# A nanobody against the helices and strands of an ABM domain

The surface this nanobody covers has a helical stretch on one side, beta strands on the other and a loop connecting them. It belongs to an ABM domain-containing protein from Actinomycetota. Every structure and outcome here is a model's prediction, with nothing measured in the lab.

Target sequence: MMATQVVRHFSSAVDPSDVDRVRRLFLEDVRPAFAGLPGCLGIELLINVTSNAGGLVDGMAMSRWESREAMDDALASRGVQEALVRITQFLRQEPVTRTFEVTA

Starting nanobody: EVQLQESGGGLVQAGGSLRLSCAASGSSISIYNMGWYRQAPGKQREVVAVILKDDIGIYVDSVKGRFTISRDNAKNTVYLQMNSLKPEDTAVYYCNVDRGFDTDASEWGKGTLVTVSS

Modelled complex:
């Protein structure tokens, strides 16, 4: 039986002046840390271009995985943990994470 | 399921040291990455340090060189050694299993208060 794919959302907000820096951190550190890990089907950074109330820019890292186990192993890896610690230093809201099973 | 209890906080002068403990029960911490987090008054909870299953510590920039995360698997306990403390380190400190900052599934204890006076 194939394991169920999952999608993880990692959401927060950054100062508008940090948007370009966060995008570069994603491209240089976050995506490479995820790339090539077993079961990683991809990761994308989504940034709200209309900004939210309070003057921050909403963003989300969205990743897709072959299984929950593959995602959990990857999130525990040194490379991903180092990238996560680095990115949290730019966040101005406590991150909200959600994990979804792909059912359709 | 892991149950966690923080201790070791207190009042200390700037430049001083404290060692926090996080006693775990229910499951062995050896199979998890573990983390220390803190929440200052009026601020969001933030990561301080993570210790990986292979005992590599990862730190936020503001505490590198001053704080050391460690664990003793035989005692099922995680530690945070805090040296050269600054007033900005004042916060309630929490430990938890590190699941990539999964706040929807995380349970937080009451924490242990660290107050650093100038």
């Amino acid at each position: 039986m194939m394991a169920t794919q999952v999608v993880r959302h990692f959401s927060s907000a950054v100062d508008p002046s940090d948007v370009d820096r966060v995008r570069r951190l994603f491209l240089e550190d976050v995506r490479p840390a995820f790339a090539g890990l077993p079961g990683c089907l991809g990761i994308e950074l989504l940034i709200n271009v209309t900004s939210n109330a309070g003057g921050l820019v909403d963003g989300m890292a969205m990743s897709r995985w072959e299984s929950r186990e593959a995602m959990d192993d990857a999130l525990a890896s040194r490379g991903v943990q180092e990238a996560l610690v680095r990115i949290t230093q730019f966040l101005r809201q406590e991150p909200v994470t959600r994990t979804f099973e792909v059912t359709a | 399921e892991v149950q966690l209890q923080e201790s070791g906080g207190g009042l200390v002068q700037a430049g001083g040291s404290l060692r926090l403990s996080c006693a775990a029960s229910g499951s062995s911490i050896s199979i998890y990455n573990m983390g220390w987090y803190r929440q200052a008054p009026g601020k969001q909870r933030e990561v301080v340090a993570v210790i990986l299953k292979d005992d590599i510590g990862i730190y936020v920039d503001s505490v590198k060189g001053r704080f050391t995360i460690s664990r003793d698997n035989a005692k099922n306990t995680v530690y945070l050694q805090m040296n050269s403390l600054k007033p900005e380190d004042t916060a309630v400190y929490y430990c938890n299993v590190d699941r990539g900052f999964d706040t929807d599934a995380s349970e937080w204890g009451k924490g242990t208060l660290v107050t650093v006076s100038s």

Numbering runs sequentially along each chain, with no antibody scheme. At the start, the binder's CDR2 loop rests on the helices, its CDR3 loop spans helix and strand, and its framework meets the connecting loop. Each round mutates the running best binder.

## CDR3 between helix and strand

Would Asp54 to Asn with Phe101 to His strengthen the grip? No, the predicted grip is far weaker. Phe101 lies against the target's Phe10, Leu84 and Thr88, whereas His shifts toward Asp72 and Leu75, making backbone hydrogen bonds to Arg8 and Thr97. Position 54 has no steady contact either way, so leaving that largely nonpolar patch is the likelier cost.

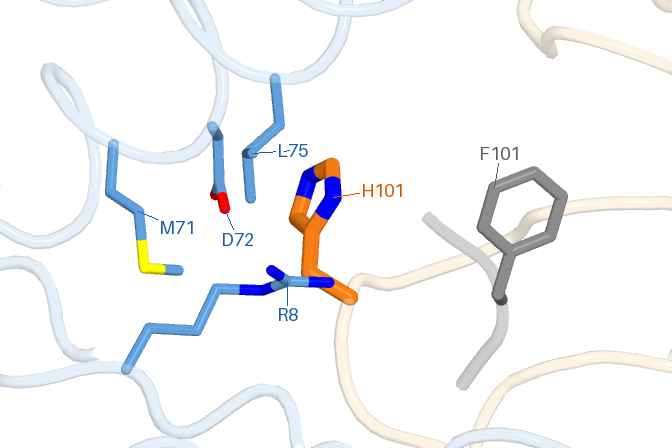
Phe101 to His near target Arg8, Asp72 and Leu75, with the old binder laid onto the new pose, the old side chain gray, the new orange and the target blue. Throughout, dashed lines are the polar contacts of just the one model drawn; the discussion ignores those that don't recur across predictions.

How should Lys53 to Gly with Asp98 to Leu rank against the running best? Far below it in predicted binding. Asp98 hydrogen-bonds to the target's Gln81, which leucine's hydrocarbon side chain cannot do. Position 53 makes no lasting contact, though glycine could loosen CDR2.

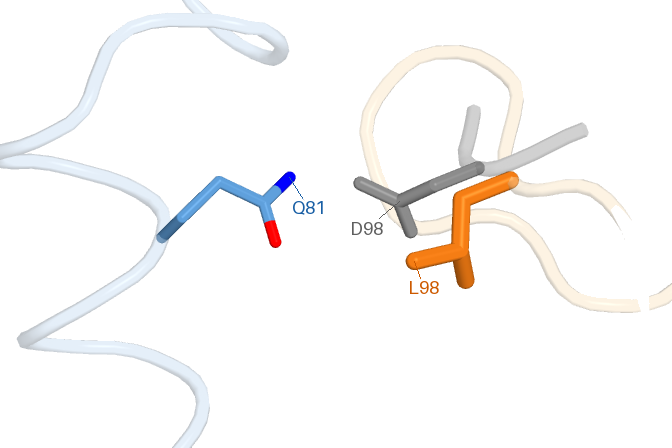
Asp98 to Leu beside target Gln81.

What should we expect from Arg99 to Asn with Gly100 to Met? Likely improved binding, making this the running best. Met100 keeps the backbone hydrogen bond to the target's Arg8 and adds contact with Leu84. Position 99 only grazes the target, but removing a positive charge near Arg8 may also help.

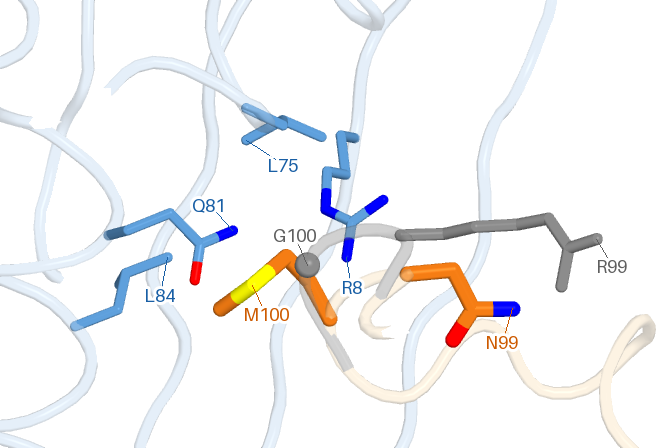
Gly100 to Met and Arg99 to Asn with target Arg8, Leu75, Gln81 and Leu84.

Does combining Met100 to Gly, Thr103 to Phe and Asp104 to Asn sacrifice binding strength? No, predicted strength improves, and all three carry forward. Phe103 lies against the target's Glu94 and Pro95, while Asn104, replacing an unengaged Asp, takes over Thr103's contact with Val96 and hydrogen bonding to Thr97. With glycine restored, Phe101 settles on the target's Leu84, Val85 and Thr88. The methionine appears dispensable in this setting.

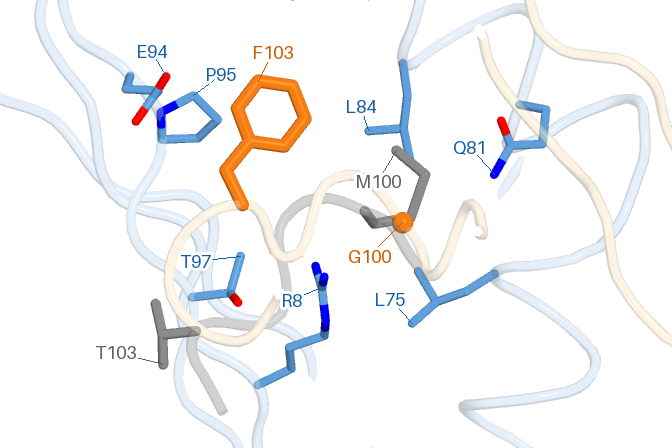
Met100 to Gly and Thr103 to Phe with target Arg8, Leu84, Glu94 and Pro95.

## The CDR3 rings and their surroundings

Would Asn33 to Arg, Leu52 to Asp and Phe101 to Trp tighten the hold? No, predicted binding falls sharply. Previously, Asn33 in CDR1 bonded to the backbone of the target's Ala76, Leu52 touched Arg78 and Gln81, and Phe101 covered the helix. The variant has no reliable pose, so contacts cannot identify the cause.

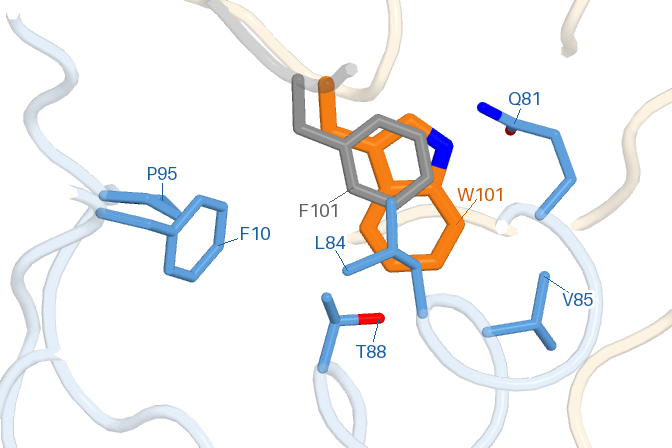
Phe101 to Trp among target Phe10, Leu84, Val85 and Thr88.

Where does a variant with Phe101 to Ser, Asp102 to Asn and Phe103 to Tyr rank? Far below the running best, by prediction. Small, polar Ser101 leaves the target's helix uncovered, and Asn102 loses the hydrogen bond to Thr97. Tyr103 retains the contacts with the target's Glu94 and Pro95, making it the least obvious suspect.

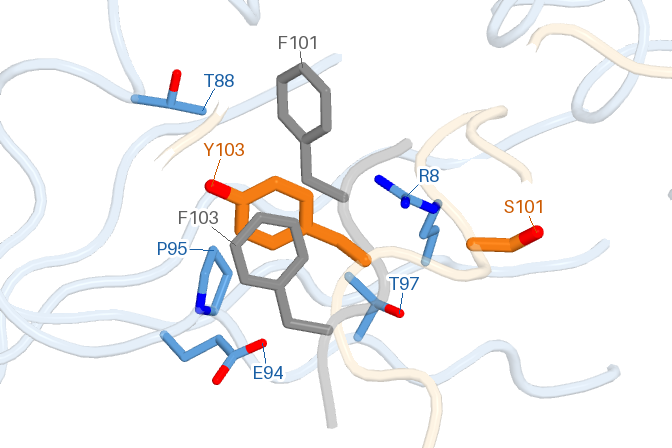
Phe101 to Ser and Phe103 to Tyr near target Thr88, Glu94 and Pro95, with the old binder laid onto the new pose.

What is the outlook for Asn99 to Glu with Phe103 to Asn? Binding is likely much impaired. Glu99 finds no partner, and Asn103 only brushes the target's Glu94, where the ring covered Pro95 too. The binder's Gly100 and Asn104 also lose strand contacts, suggesting that the disturbance spreads along CDR3.

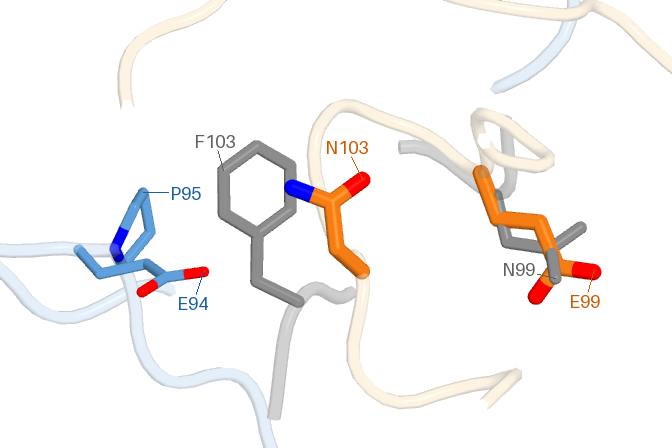
Phe103 to Asn and Asn99 to Glu with target Glu94 and Pro95.

Do Asp98 to Asn and Phe103 to Thr cost binding strength? Yes, predicted strength drops. Neutral Asn98 loses the hydrogen bond to the target's Gln81, and Thr103 scarcely reaches Glu94 and Pro95. Restoring the original threonine does not restore its former strand contacts.

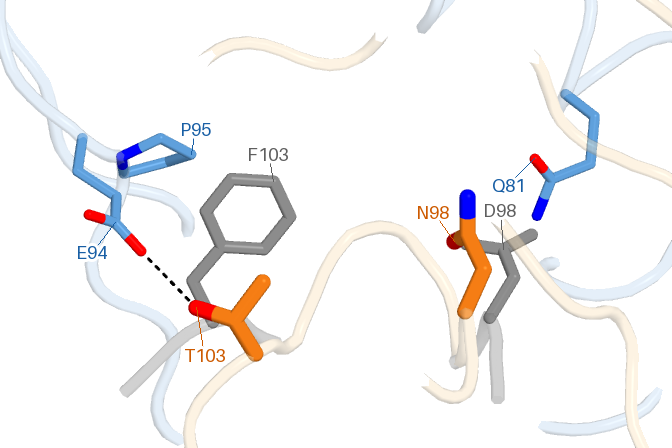
Phe103 to Thr and Asp98 to Asn with target Gln81, Glu94 and Pro95.

Would Ile56 to Trp with Phe101 to Thr improve the grip? No, the modelled grip weakens greatly. Trp56 stays on the target's Arg78 and adds a hydrogen bond to Glu82, while the binder's Asp54 gains a salt bridge to Arg78. These additions apparently cannot offset Thr101, which merely skims the patch the ring filled.

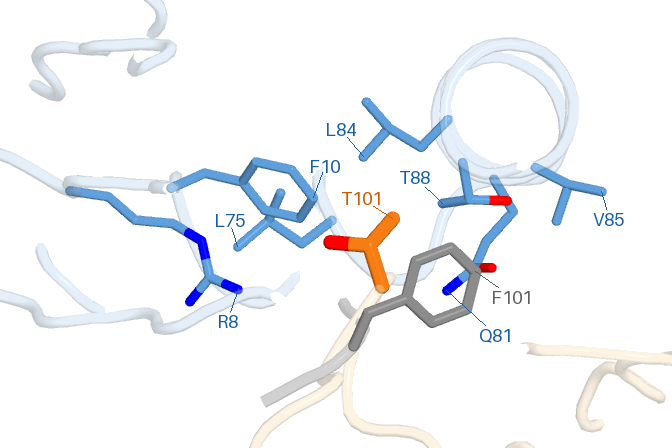
Phe101 to Thr near target Phe10, Leu84, Val85 and Thr88.

How do Leu52 to Ala, Phe101 to Tyr and Asp102 to Ser compare with the running best? They rank far lower in predicted binding. Tyr101 still occupies much the same patch, but the shorter Ala52 loses the target's Gln81, and Ser102 gives up the Thr97 hydrogen bond. The loss cannot be pinned on tyrosine alone.

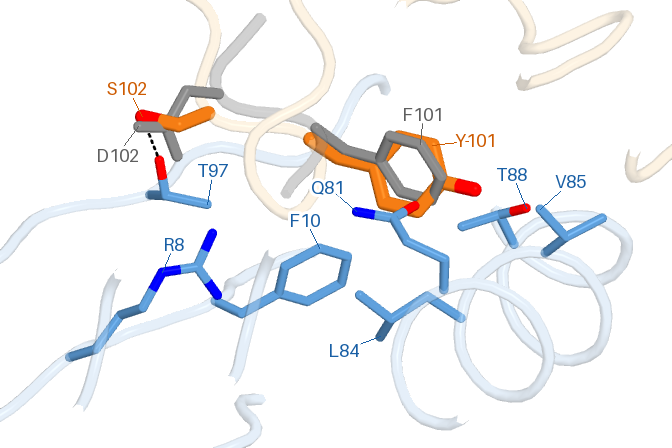
Phe101 to Tyr and Asp102 to Ser with target Arg8, Phe10, Leu84 and Thr97.

## The helical face around Gln81

What is the forecast for Ile56 to Thr with Asp98 to Glu? Likely better binding, and both join the running best. Thr56 touches the target's Arg78 as isoleucine did. Glu98, one carbon longer than Asp, keeps the hydrogen bond to the target's Gln81 and also lies against it. That reach plausibly helps, though neither mutation is tested alone.

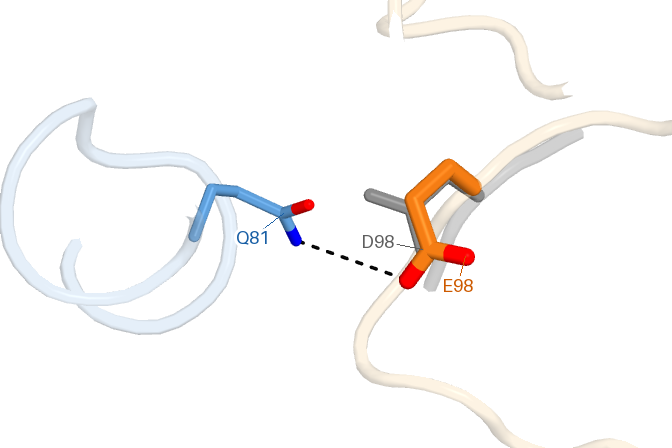
Asp98 to Glu beside target Gln81.

Does Leu52 to Ile with Ile58 to Leu give up strength? No, predicted strength is about level, and the running best stays. Leu58 covers the same target residues, Gln81, Glu82 and Val85. Ile52 keeps Gln81 but loses Arg78, which pairs with the binder's Asp54. These positions seem tolerant of similar aliphatic shapes.

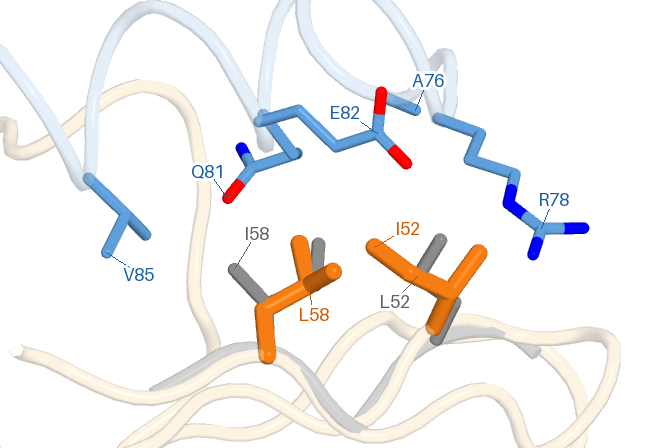
Ile58 to Leu and Leu52 to Ile with target Arg78, Gln81, Glu82 and Val85.

Would Asn33 to Leu with Phe101 to Met firm up the grip? No, it is predicted to weaken. Leu33 trades the hydrogen bond to the target's Ala76 backbone for packing on Ala76 and Gln81. Flexible Met101 keeps most of the ring's contacts but misses the target's Val85, and the framework loses some hold on Glu94 and Gln89.

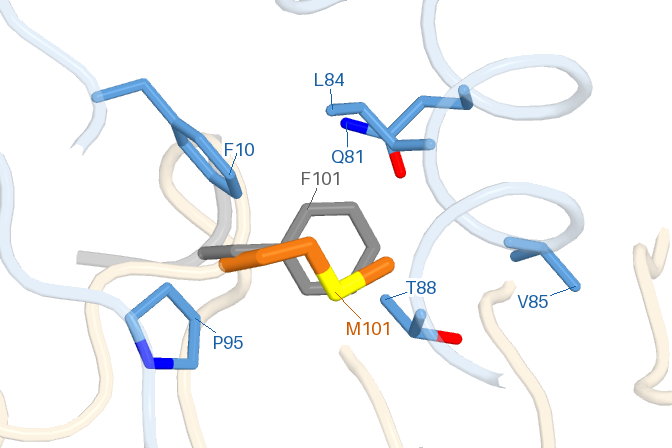
Phe101 to Met among target Phe10, Leu84, Val85 and Thr88.

Where do Thr56 to Tyr, Glu98 to Leu and Gly100 to Leu place the design? Far below the running best in modelled binding. Tyr56 adds a hydrogen bond to the target's Glu82, and Leu100 reaches Leu84, but Leu98 again forfeits the Gln81 bond. Since methionine was accommodated at 100, bulk there is a less convincing explanation.

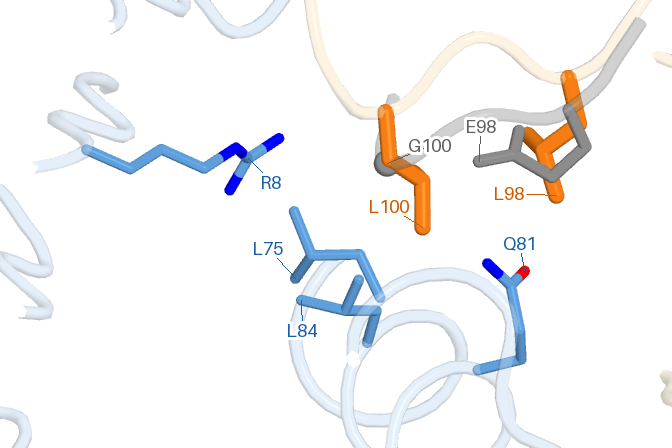
Gly100 to Leu and Glu98 to Leu with target Arg8, Gln81 and Leu84.

## The strands and connecting loop

What can we expect of Tyr59 to Thr with Asp102 to Tyr? Likely a large loss of binding. Position 59 only brushes the target's Val85 either way. In the running best, Asp102 forms a salt bridge with the target's Arg8 and a hydrogen bond to Thr97. Tyrosine touches Thr97 but makes neither bond, which probably explains much of the loss.

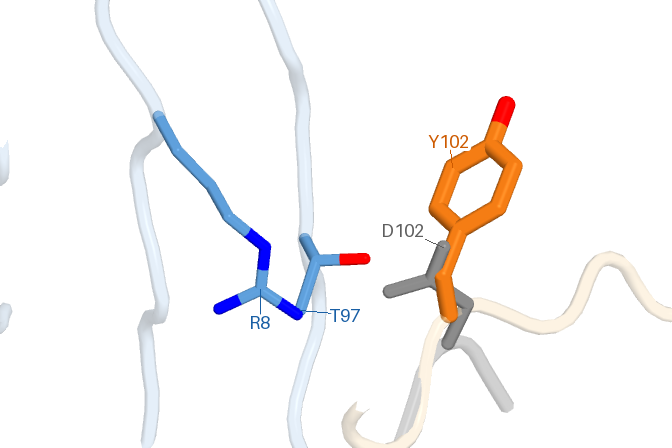
Asp102 to Tyr beside target Arg8 and Thr97.

Does Asn33 to Asp with Phe103 to Leu sacrifice strength? Yes, a great deal in the prediction. Asp33 loses the bond to the target's Ala76 backbone, probably because it lacks an amide hydrogen to donate. Leu103 touches the target's Pro95 but not Glu94, and the binder's Arg45 loses its salt bridge to Glu94.

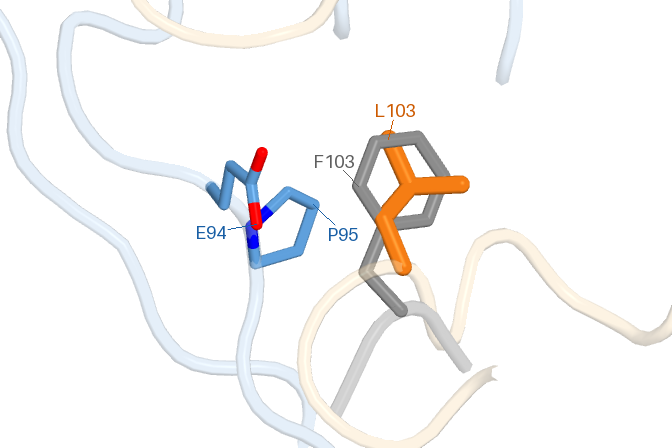
Phe103 to Leu beside target Glu94 and Pro95.

## What this surface asks of a binder

The best design carries Ile56 to Thr, Asp98 to Glu, Arg99 to Asn, Thr103 to Phe and Asp104 to Asn. Its predicted binding is far better than the start's, with a confidently modelled interface.

Final nanobody: EVQLQESGGGLVQAGGSLRLSCAASGSSISIYNMGWYRQAPGKQREVVAVILKDDTGIYVDSVKGRFTISRDNAKNTVYLQMNSLKPEDTAVYYCNVENGFDFNASEWGKGTLVTVSS

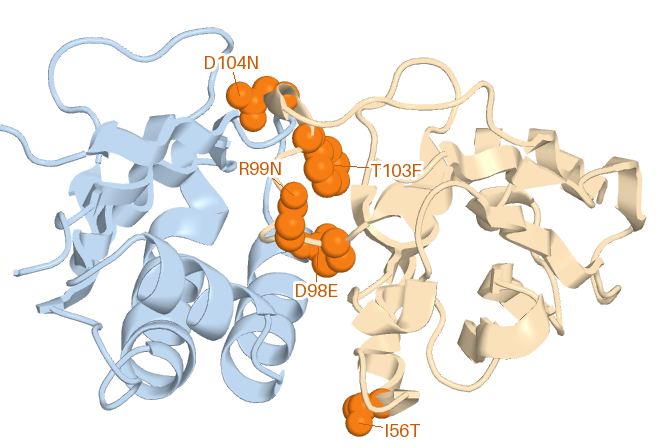
The final complex, with the target pale blue, the binder pale orange and side chains that differ from the start as orange spheres.

The predictions favor two phenylalanines in CDR3: one at 101 on the target's Phe10, Leu84, Val85 and Thr88, and one at 103 on Glu94 and Pro95. Around them, they favor an acid at 98 for the target's Gln81, Asp102 for Arg8 and Thr97, and Asn104 for Val96 and Thr97. Glycine suffices at 100, where the backbone does the bonding.

Beyond CDR3, the favored binder keeps Asn33 for the target's Ala76 backbone and aliphatic side chains at 52 and 58 for the helices. Its framework Gln44 and Arg45 hold the target's connecting loop, while Val60 and Asp61 meet Gln89.

Mutations always came in groups, so individual preferences remain inferences. Still, the predictions argue against replacing either ring, especially with something small or polar, neutralizing 98 or 102, or expecting extra CDR2 bonds to make up for lost CDR3 contacts.